# Shaping an antibody against a Bartonella ribbon-helix-helix protein

Our target was a ribbon-helix-helix domain-containing protein from Bartonella, or possibly one domain of it.

Target sequence: MHENNPIDWKKAVPRKISVRIGGHTTSVSLEQPFLDILKAIARKKGQSLAFIITDFDSKRPQKASLSASLRVYALQYVLTQRL

The site was a mostly helical surface, flanked by loops near both ends of the chain. Facing it was an antibody Fv, numbered here sequentially along each chain.

Starting design: VH: EVQLQESGPSLVKPSQTLSLTCSVTGDSIEIGYWSWIRKFPGNKLEYMGYIFSKYLIYYHPSLKSRISITRDTSKNQHYLQLSSVTTEDTATYYCANLAKSYWGEGTLVTVSA VL: DIVLTQSPATLSVTPGDSVSLSCRASQSVSNWLHWYQQKSHESPRLLIKYVSQRVSGIPSRFSGSGSGTDFTLSINSVETEDFGMYFCQQSVTLPYTFGGGTKLEIK

This is the structural model for those sequences.
């Protein structure tokens, strides 16, 4: 973490996000900075956020929470975009 | 094809604020290490900072009191502002994304009375 | 800040010569060392990333080697389009820093 970016504690509060795919509601709890990154990834791929969330839900190991998996994905994406 | 183009004044007076725009076509700036780099007379390159997202911005420590890097994702542009300039800020300014090897053409900014 | 020192400052050569450009770091940069070319009136172009990985489209006459603090860019059989400035750059820590450059010029 760079010293130039202090934590905005208002953004560290989880937000419940519900998405609907194929007649089912999938719900996650994410802090806004992670949500913003996931939305941007989805737009860059030409996919909906709902597709990204549902895809992760279908692929994750039983003991990995969906929200945690999405946070890890967002982190890995940020790290791989640098030289 | 991705293109980056710097625009802004080529002459700025000391104590004023240098303001540059980077216009990006062919890729979205919504995420990524969208950076400003300057080259001084004598070929010294300085990495000034980046904006990755509204939550992740980096500024070179020597510039931290004077620099602002911002963006407008709806226009697909990012911006450099450097306040209180002196003649030592005279340089060619590039916008770039180093990991993707994207560089603008560069714009010479001269700071002179 | 990590200081990158490039030598020589200028190389004057004839096309067909083989050359080596040095970059030395003030502290270890591991393998996070990259090489750029900048020709007159052009923007920098990434040639080699992570010491030795040629970027797609870069001719095989360019190669990189080294580790830690000592790095070399080699050009086997210099061609006329190779003349220009060469910079090393580290990305191990912020601020990223560049070397002072080596000018490759025609003799």
């Amino acid at each position: 973490m760079h010293e130039n970016n202090p934590i905005d504690w208002k953004k560290a509060v989880p937000r419940k996000i519900s998405v609907r795919i194929g007649g089912h509601t999938t719900s996650v709890s994410l802090e806004q900075p992670f949500l913003d990154i996931l939305k941007a990834i989805a737009r860059k791929k030409g996919q909906s956020l709902a597709f990204i969330i549902t895809d992760f839900d279908s692929k994750r190991p039983q003991k990995a929470s969906l929200s945690a998996s999405l946070r890890v994905y967002a982190l890995q994406y940020v790290l791989t975009q640098r030289l | 094809e991705v293109q980056l183009q710097e625009s802004g004044p080529s002459l700025v007076k000391p104590s004023q604020t240098l303001s540059l725009t980077c216009s990006v076509t062919g890729d979205s700036i919504e995420i990524g290490y969208w950076s400003w780099i300057r080259k001084f007379p004598g070929n010294k390159l300085e990495y000034m900072g980046y904006i990755f997202s509204k939550y992740l911005i980096y500024y070179h420590p020597s510039l931290k009191s004077r620099i602002s890097i911002t963006r407008d994702t709806s226009k697909n542009q990012h911006y450099l502002q450097l306040s209180s300039v002196t003649t030592e800020d005279t340089a060619t300014y590039y916008c770039a994304n180093l990991a993707k090897s994207y560089w603008g053409e560069g714009t010479l900014v001269t700071v002179s009375a | 800040d990590i200081v990158l020192t490039q030598s020589p400052a200028t190389l004057s050569v004839t096309p067909g010569d083989s050359v080596s450009l040095s970059c030395r770091a003030s502290q270890s940069v591991s393998n996070w060392l990259h090489w750029y070319q900048q020709k007159s009136h052009e923007s920098p172009r990434l040639l080699i990333k992570y010491v030795s990985q040629r970027v797609s489209g870069i001719p095989s006459r360019f190669s990189g080697s080294g580790s830690g603090t000592d790095f070399t860019l080699s050009i086997n059989s210099v061609e006329t389009e190779d003349f220009g400035m060469y910079f090393c750059q580290q990305s191990v820590t912020l601020p990223y820093t560049f070397g002072g450059g080596t000018k490759l010029e025609i003799k």

At the outset, heavy-chain Ile31 rested against target Ala40, Ile41, Lys44 and Tyr77, while heavy-chain Tyr33 and Phe52 covered target Val78, Gln81 and Arg82 between them. The light chain gathered around the target's last residues, Arg82 and Leu83. All the structures and outcomes you will meet were computed, and none was measured in a laboratory.

## 1. Heavy-chain Tyr33Phe + Ile57Pro + light-chain Leu94Glu

This variant ranked far lower than the starting design, which remained the running best. Heavy-chain Tyr33 had hydrogen-bonded to the backbone of target Val78, and the backbone of heavy-chain Ile57 to target Asn5, while light-chain Leu94 had no consistent partner. Afterwards, the antibody could not be placed reliably. Proline restricts the backbone and lacks an amide hydrogen, making it a suspect, but we cannot separate the three replacements.

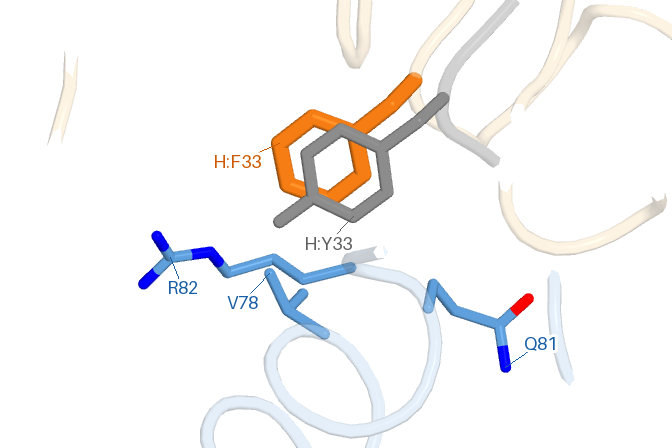
Heavy-chain Tyr33Phe beside target Val78, Gln81 and Arg82, with the old side chain gray, the new one orange and the target's residues blue. Throughout, dashed lines are the polar contacts of just the one model drawn; a bond that most other predictions lack is treated as absent in the text.

## 2. Light-chain Leu94Asn

Leu94Asn was predicted to improve binding, and it became the running best. Neither side chain at this CDR-L3 position held a stable contact with the target, so the contacts do not explain the gain. Perhaps a small, neutral, polar group suited the spot better than a leucine with no target surface to cover.

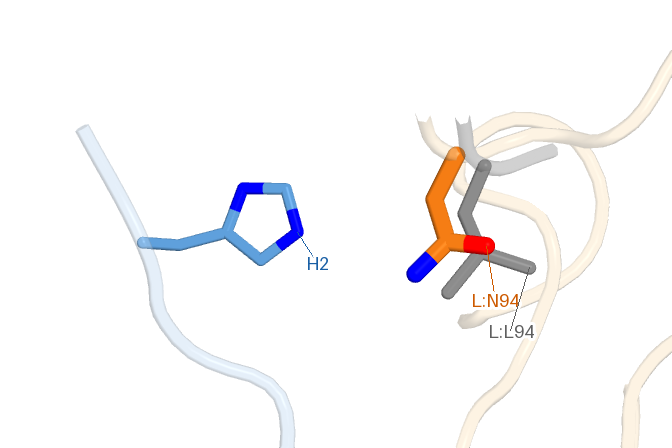
Light-chain Leu94Asn, shown with target His2.

## 3. Light-chain Trp32Lys

With lysine in this CDR-L1 position, the ranking hardly moved, and the running best stood. Tryptophan had lain against target Leu83, whereas lysine only grazed it. Light-chain Asn94 gained a hydrogen bond to target Arg82, while heavy-chain Ser28 lost one to target Lys44 and heavy-chain Lys54 lost its salt bridge to target Asp36. The large ring appeared dispensable.

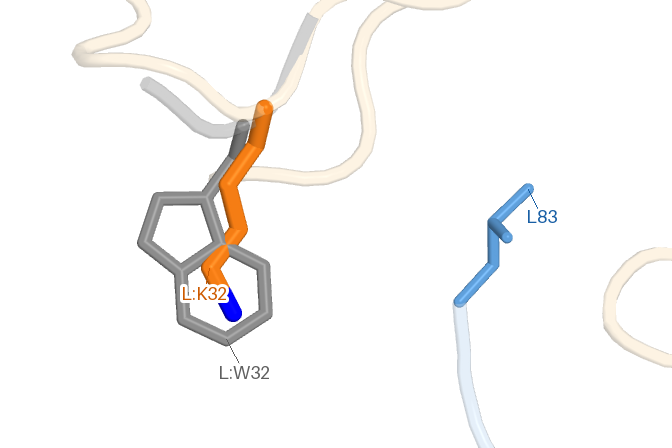
Light-chain Trp32Lys beside target Leu83.

## 4. Heavy-chain Tyr58Phe

Tyr58Phe ranked level with the running best and was not kept. In CDR-H2, the tyrosine had leaned on target Asn4, and phenylalanine made only a glancing contact there. Apparently neither the hydroxyl nor that close approach contributed much.

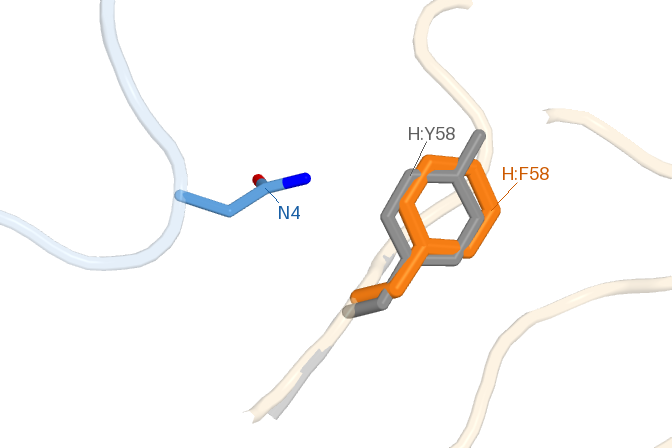
Heavy-chain Tyr58Phe beside target Asn4.

## 5. Heavy-chain Ile31Val + Tyr58Arg + Tyr59Lys

Together, these replacements were predicted to impair binding, and they were dropped. Valine, a carbon shorter than isoleucine, kept target Ala40, Lys44 and Tyr77 but lost Ile41. Heavy-chain Arg58 merely brushed target Glu3 and Asn4, while the backbone of heavy-chain Lys59 gained a hydrogen bond to that asparagine. Poorer filling of the hydrophobic patch is a plausible cause, although valine was never tested alone.

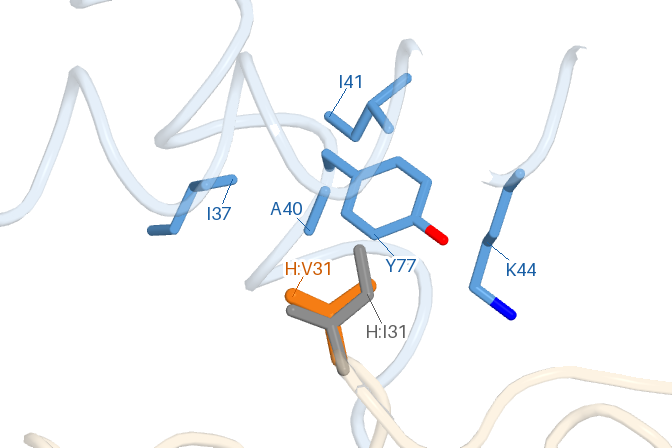
Heavy-chain Ile31Val among target Ile37, Ala40, Ile41, Lys44 and Tyr77.

## 6. Heavy-chain Ile31Phe

Phenylalanine at this CDR-H1 position ranked lower, so isoleucine stayed. The ring met the same target residues, but nearby heavy-chain Asp27 and Ser28 lost their salt bridge and backbone hydrogen bond to target Lys44. The bridge from heavy-chain Lys54 to target Asp36 also went. We might infer that a bulky, rigid ring fitted this helical surface awkwardly and disturbed its neighbours.

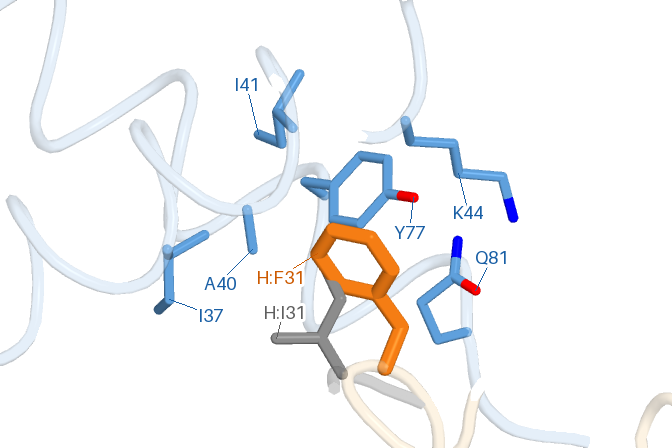
Heavy-chain Ile31Phe among target Ile37, Ala40, Ile41, Lys44, Tyr77 and Gln81.

## 7. Heavy-chain Tyr33Val + Tyr55Phe + Tyr58Gln

This combination ranked far lower and was discarded. Heavy-chain Val33 still met target Gln81 and Arg82 but lost both packing and hydrogen bonding with Val78. Heavy-chain Phe55, lacking the hydroxyl, let go of target Asp36, and heavy-chain Gln58 gave up target Asn4. New hydrogen bonds to the target's tail did not make up the difference, and no single replacement can take the blame.

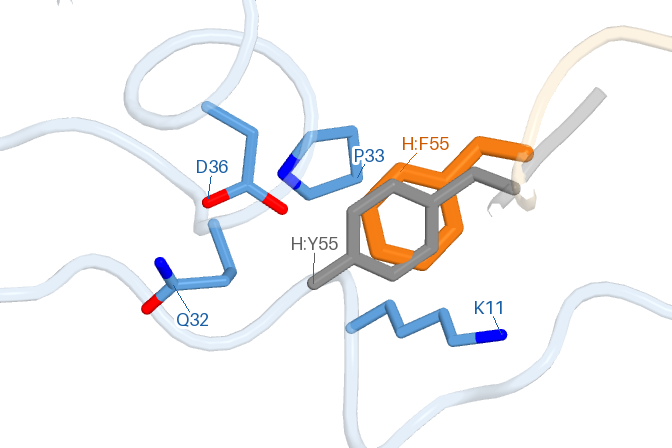
Heavy-chain Tyr55Phe with target Lys11, Gln32, Pro33 and Asp36.

## 8. Heavy-chain Leu98Met

Leu98Met left predicted binding essentially unchanged and was not carried forward. Both hydrophobic side chains only skimmed target Leu83 from CDR-H3. Notice that light-chain Asn94 again picked up a hydrogen bond to target Arg82 without any rise in rank.

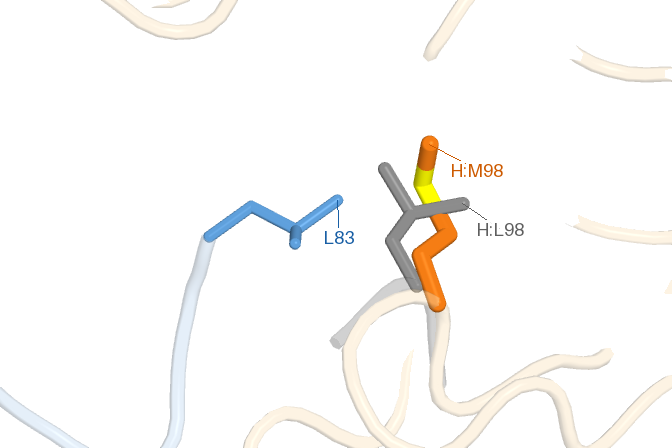
Heavy-chain Leu98Met beside target Leu83.

## 9. Heavy-chain Tyr55Phe + Leu56Phe + light-chain Tyr96His

The variant ranked lower, leaving the running best in place. Heavy-chain Phe55 lost the hydrogen bond to target Asp36 and the packing against Pro33, which heavy-chain Phe56 scarcely reached. Light-chain His96 traded a hydrogen bond to target Arg82 for one to the backbone of Leu83. Both variants lacking the heavy-chain Tyr55 hydroxyl had now fallen, which hints at its value, though each carried other replacements.

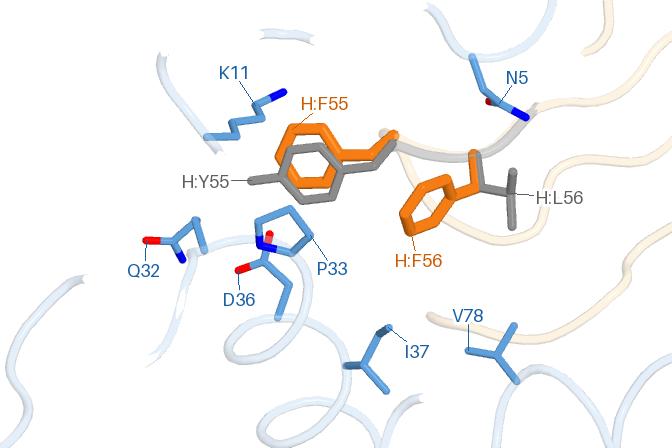
Heavy-chain Tyr55Phe + Leu56Phe with target residues including Asn5, Lys11, Pro33, Asp36 and Val78.

## 10. Heavy-chain Tyr33Arg

Arginine here was predicted to impair binding severely, and it was set aside. The CDR-H1 tyrosine had spread across target Val78, Gln81 and Arg82; with arginine, no dependable arrangement of the complex emerged. Losing the ring and bringing a positive charge toward target Arg82 could both have hurt, but there were no trustworthy new contacts to inspect.

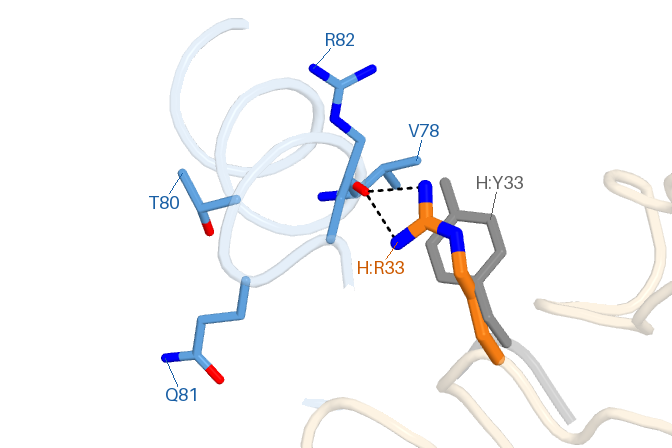
Heavy-chain Tyr33Arg with target Val78, Thr80, Gln81 and Arg82.

## 11. Heavy-chain Ile31Leu

Ile31Leu ranked higher and joined light-chain Leu94Asn in the running best. Leucine retained target Ala40, Ile41, Lys44 and Tyr77 and also reached Ile37, as did heavy-chain Phe52. Since leucine and isoleucine are the same size, the position of the branch probably gave a better fit. The gain came despite several lost contacts, including the salt bridge from heavy-chain Lys54 to target Asp36.

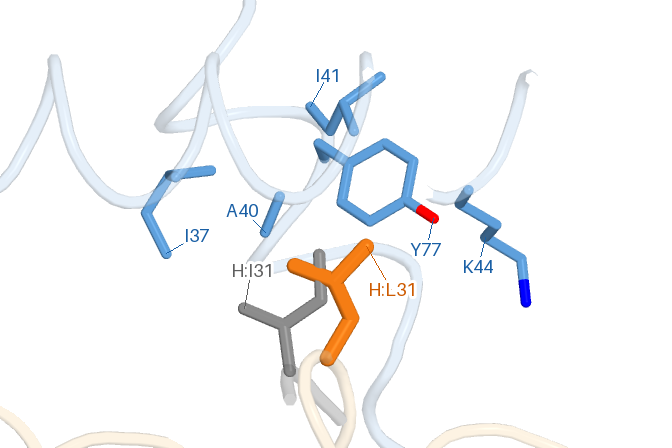
Heavy-chain Ile31Leu among target Ile37, Ala40, Ile41, Lys44 and Tyr77.

## 12. Light-chain Asn94Arg

This replacement ranked much lower, so asparagine remained. Neither residue had a lasting target partner, leaving no direct explanation. Elsewhere, heavy-chain Ala99 came away from target Arg82 and Leu83, while light-chain Leu46 and Gln89 picked up that leucine. A long, positive side chain may have unsettled the way the target's tail was held.

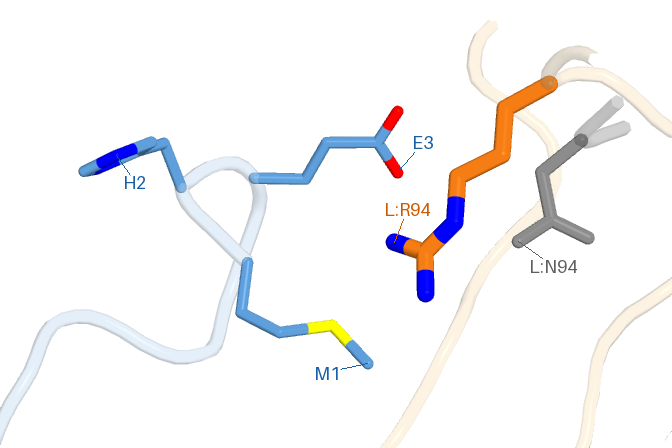
Light-chain Asn94Arg, shown with target Met1, His2 and Glu3.

## 13. Heavy-chain Gly32His + Tyr33Phe + light-chain Trp32Lys

These three were predicted to improve binding, and all entered the running best. Heavy-chain His32 lightly touched target Lys44 and Gln81. Heavy-chain Phe33 gave up the hydrogen bond to target Val78 but still covered Val78, Gln81 and Arg82, while light-chain Lys32 surrendered the tryptophan's packing on the target's tail.

A close approach between two positive residues, heavy-chain Lys100 and target Lys44, also disappeared, which may have helped. The credit belongs to the group, but we did learn that a design could advance without the hydroxyl at heavy-chain position 33.

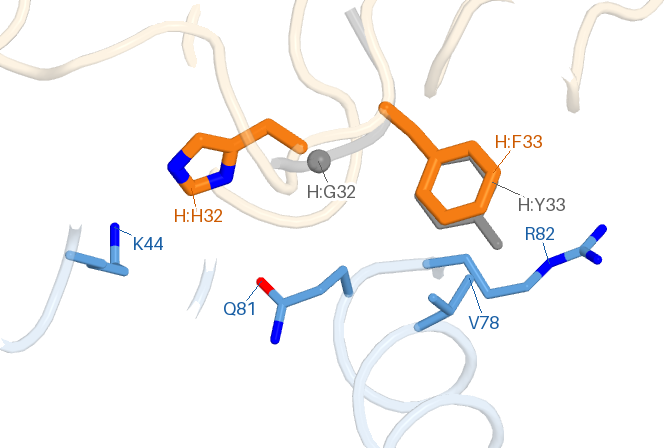
Heavy-chain Gly32His + Tyr33Phe with target Lys44, Val78, Gln81 and Arg82.

## 14. Heavy-chain Phe33Arg

Phe33Arg ranked far lower than the running best and was rejected. Arginine lost the ring's contacts with target Val78 and Gln81 and lay against target Arg82, placing like charges together. That supported our earlier inference that lost packing and repulsion both count against arginine here.

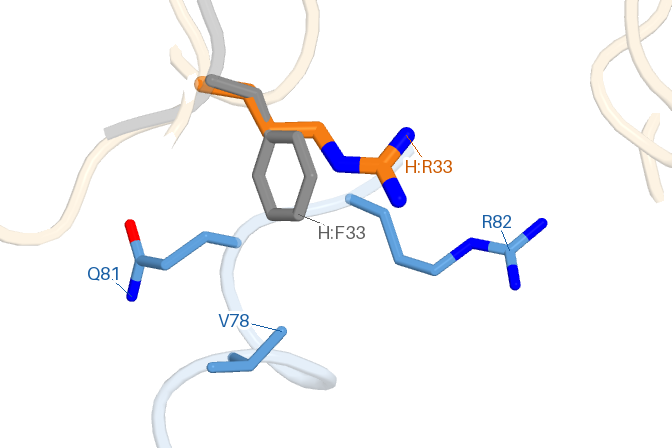
Heavy-chain Phe33Arg beside target Val78, Gln81 and Arg82.

## 15. Heavy-chain Phe33Val

Valine was predicted to impair binding, so phenylalanine stayed. The short side chain kept target Gln81 but no longer spanned Val78 and Arg82. Because valine adds no charge, this suggests that the ring's breadth mattered in itself, and that arginine's larger drop reflected an additional penalty.

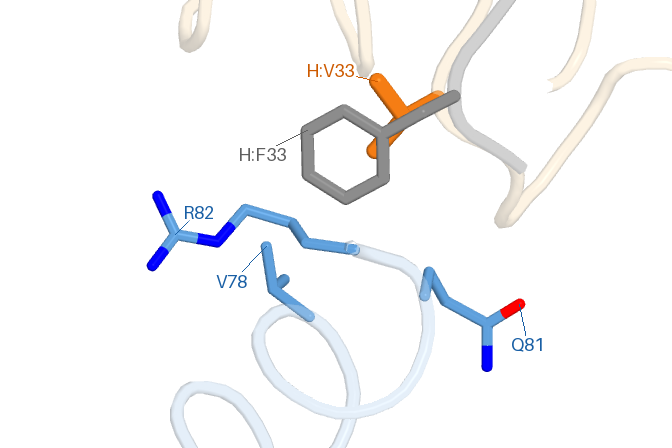
Heavy-chain Phe33Val beside target Val78, Gln81 and Arg82.

## 16. Heavy-chain His32Lys

His32Lys made no appreciable difference to the ranking, and histidine was retained. Where histidine had brushed target Lys44 and Gln81, lysine put a positive charge near Lys44. Like charges were tolerated here, perhaps because two flexible side chains at the interface's edge can remain surrounded by water.

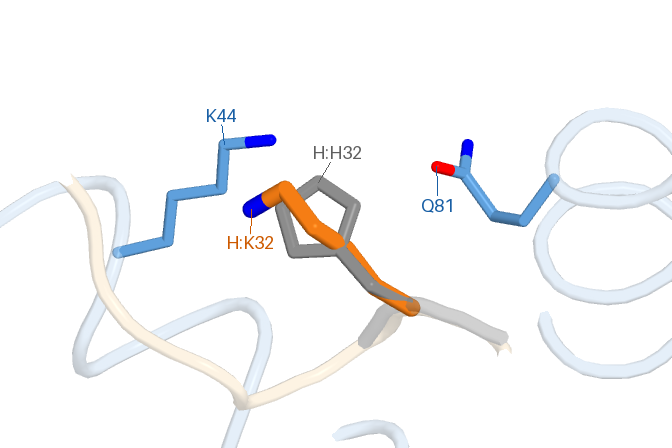
Heavy-chain His32Lys with target Lys44 and Gln81.

## 17. Light-chain Pro95Lys

This variant ranked about even with the running best and was not adopted. Neither proline nor lysine engaged the target consistently from this CDR-L3 position. Heavy-chain Tyr50 and light-chain Asn94 gained hydrogen bonds to target Arg82, once more showing that extra polar contacts need not lift a design.

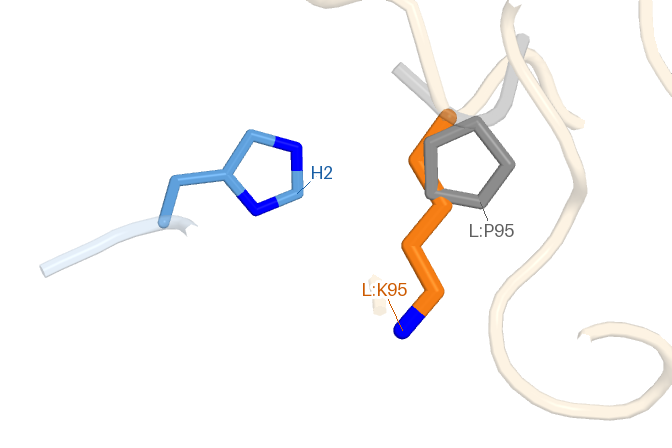
Light-chain Pro95Lys, shown with target His2.

## 18. Heavy-chain Leu56Pro

Proline at this position was predicted to impair binding greatly, and the running best held. Leucine had only grazed target Asn5 and Val78, and proline still grazed Asn5, so direct contacts explain little. Proline may instead have strained the CDR-H2 backbone between heavy-chain Tyr55 and Ile57, both of which hydrogen-bonded to the target.

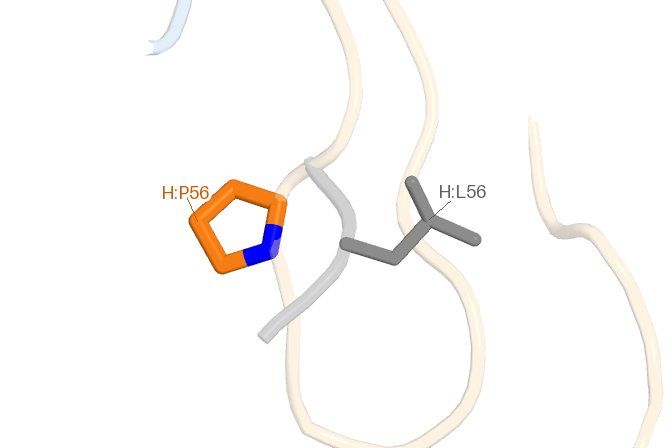
Heavy-chain Leu56Pro, with the old binder laid onto the new pose and no target residue near enough to draw.

## What the predictions favored

The best design overall was variant 13, which ranked far higher than the start and had a confidently predicted interface. It carried heavy-chain Ile31Leu + Gly32His + Tyr33Phe and light-chain Trp32Lys + Leu94Asn.

Final design: VH: EVQLQESGPSLVKPSQTLSLTCSVTGDSIELHFWSWIRKFPGNKLEYMGYIFSKYLIYYHPSLKSRISITRDTSKNQHYLQLSSVTTEDTATYYCANLAKSYWGEGTLVTVSA VL: DIVLTQSPATLSVTPGDSVSLSCRASQSVSNKLHWYQQKSHESPRLLIKYVSQRVSGIPSRFSGSGSGTDFTLSINSVETEDFGMYFCQQSVTNPYTFGGGTKLEIK

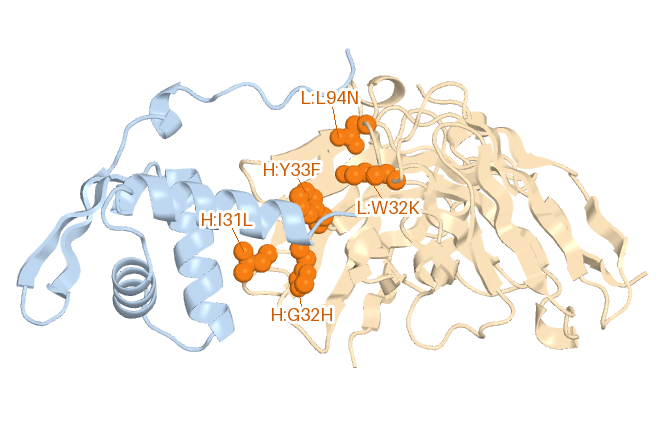
The whole final complex, with the target pale blue, the binder pale orange and the side chains that differ from the start as orange spheres.

So what did this target want? The predictions favored leucine at heavy-chain position 31, against target Ala40, Ile41, Lys44 and Tyr77, and an aromatic ring at heavy-chain position 33, across target Val78, Gln81 and Arg82. Around them, heavy-chain Glu30 paired with target Arg43, heavy-chain Phe52 covered target Val78 and Gln81, and heavy-chain Tyr55 hydrogen-bonded to target Asp36. Heavy-chain Ala99 and light-chain His34, Tyr50 and Ser91 held target Leu83. None of those supporting positions was tested alone.

The predictions disfavored phenylalanine at heavy-chain position 31, valine and especially arginine at 33, and proline at 56. At light-chain position 94, even without a stable target contact, they favored small, neutral asparagine over leucine, and strongly over arginine.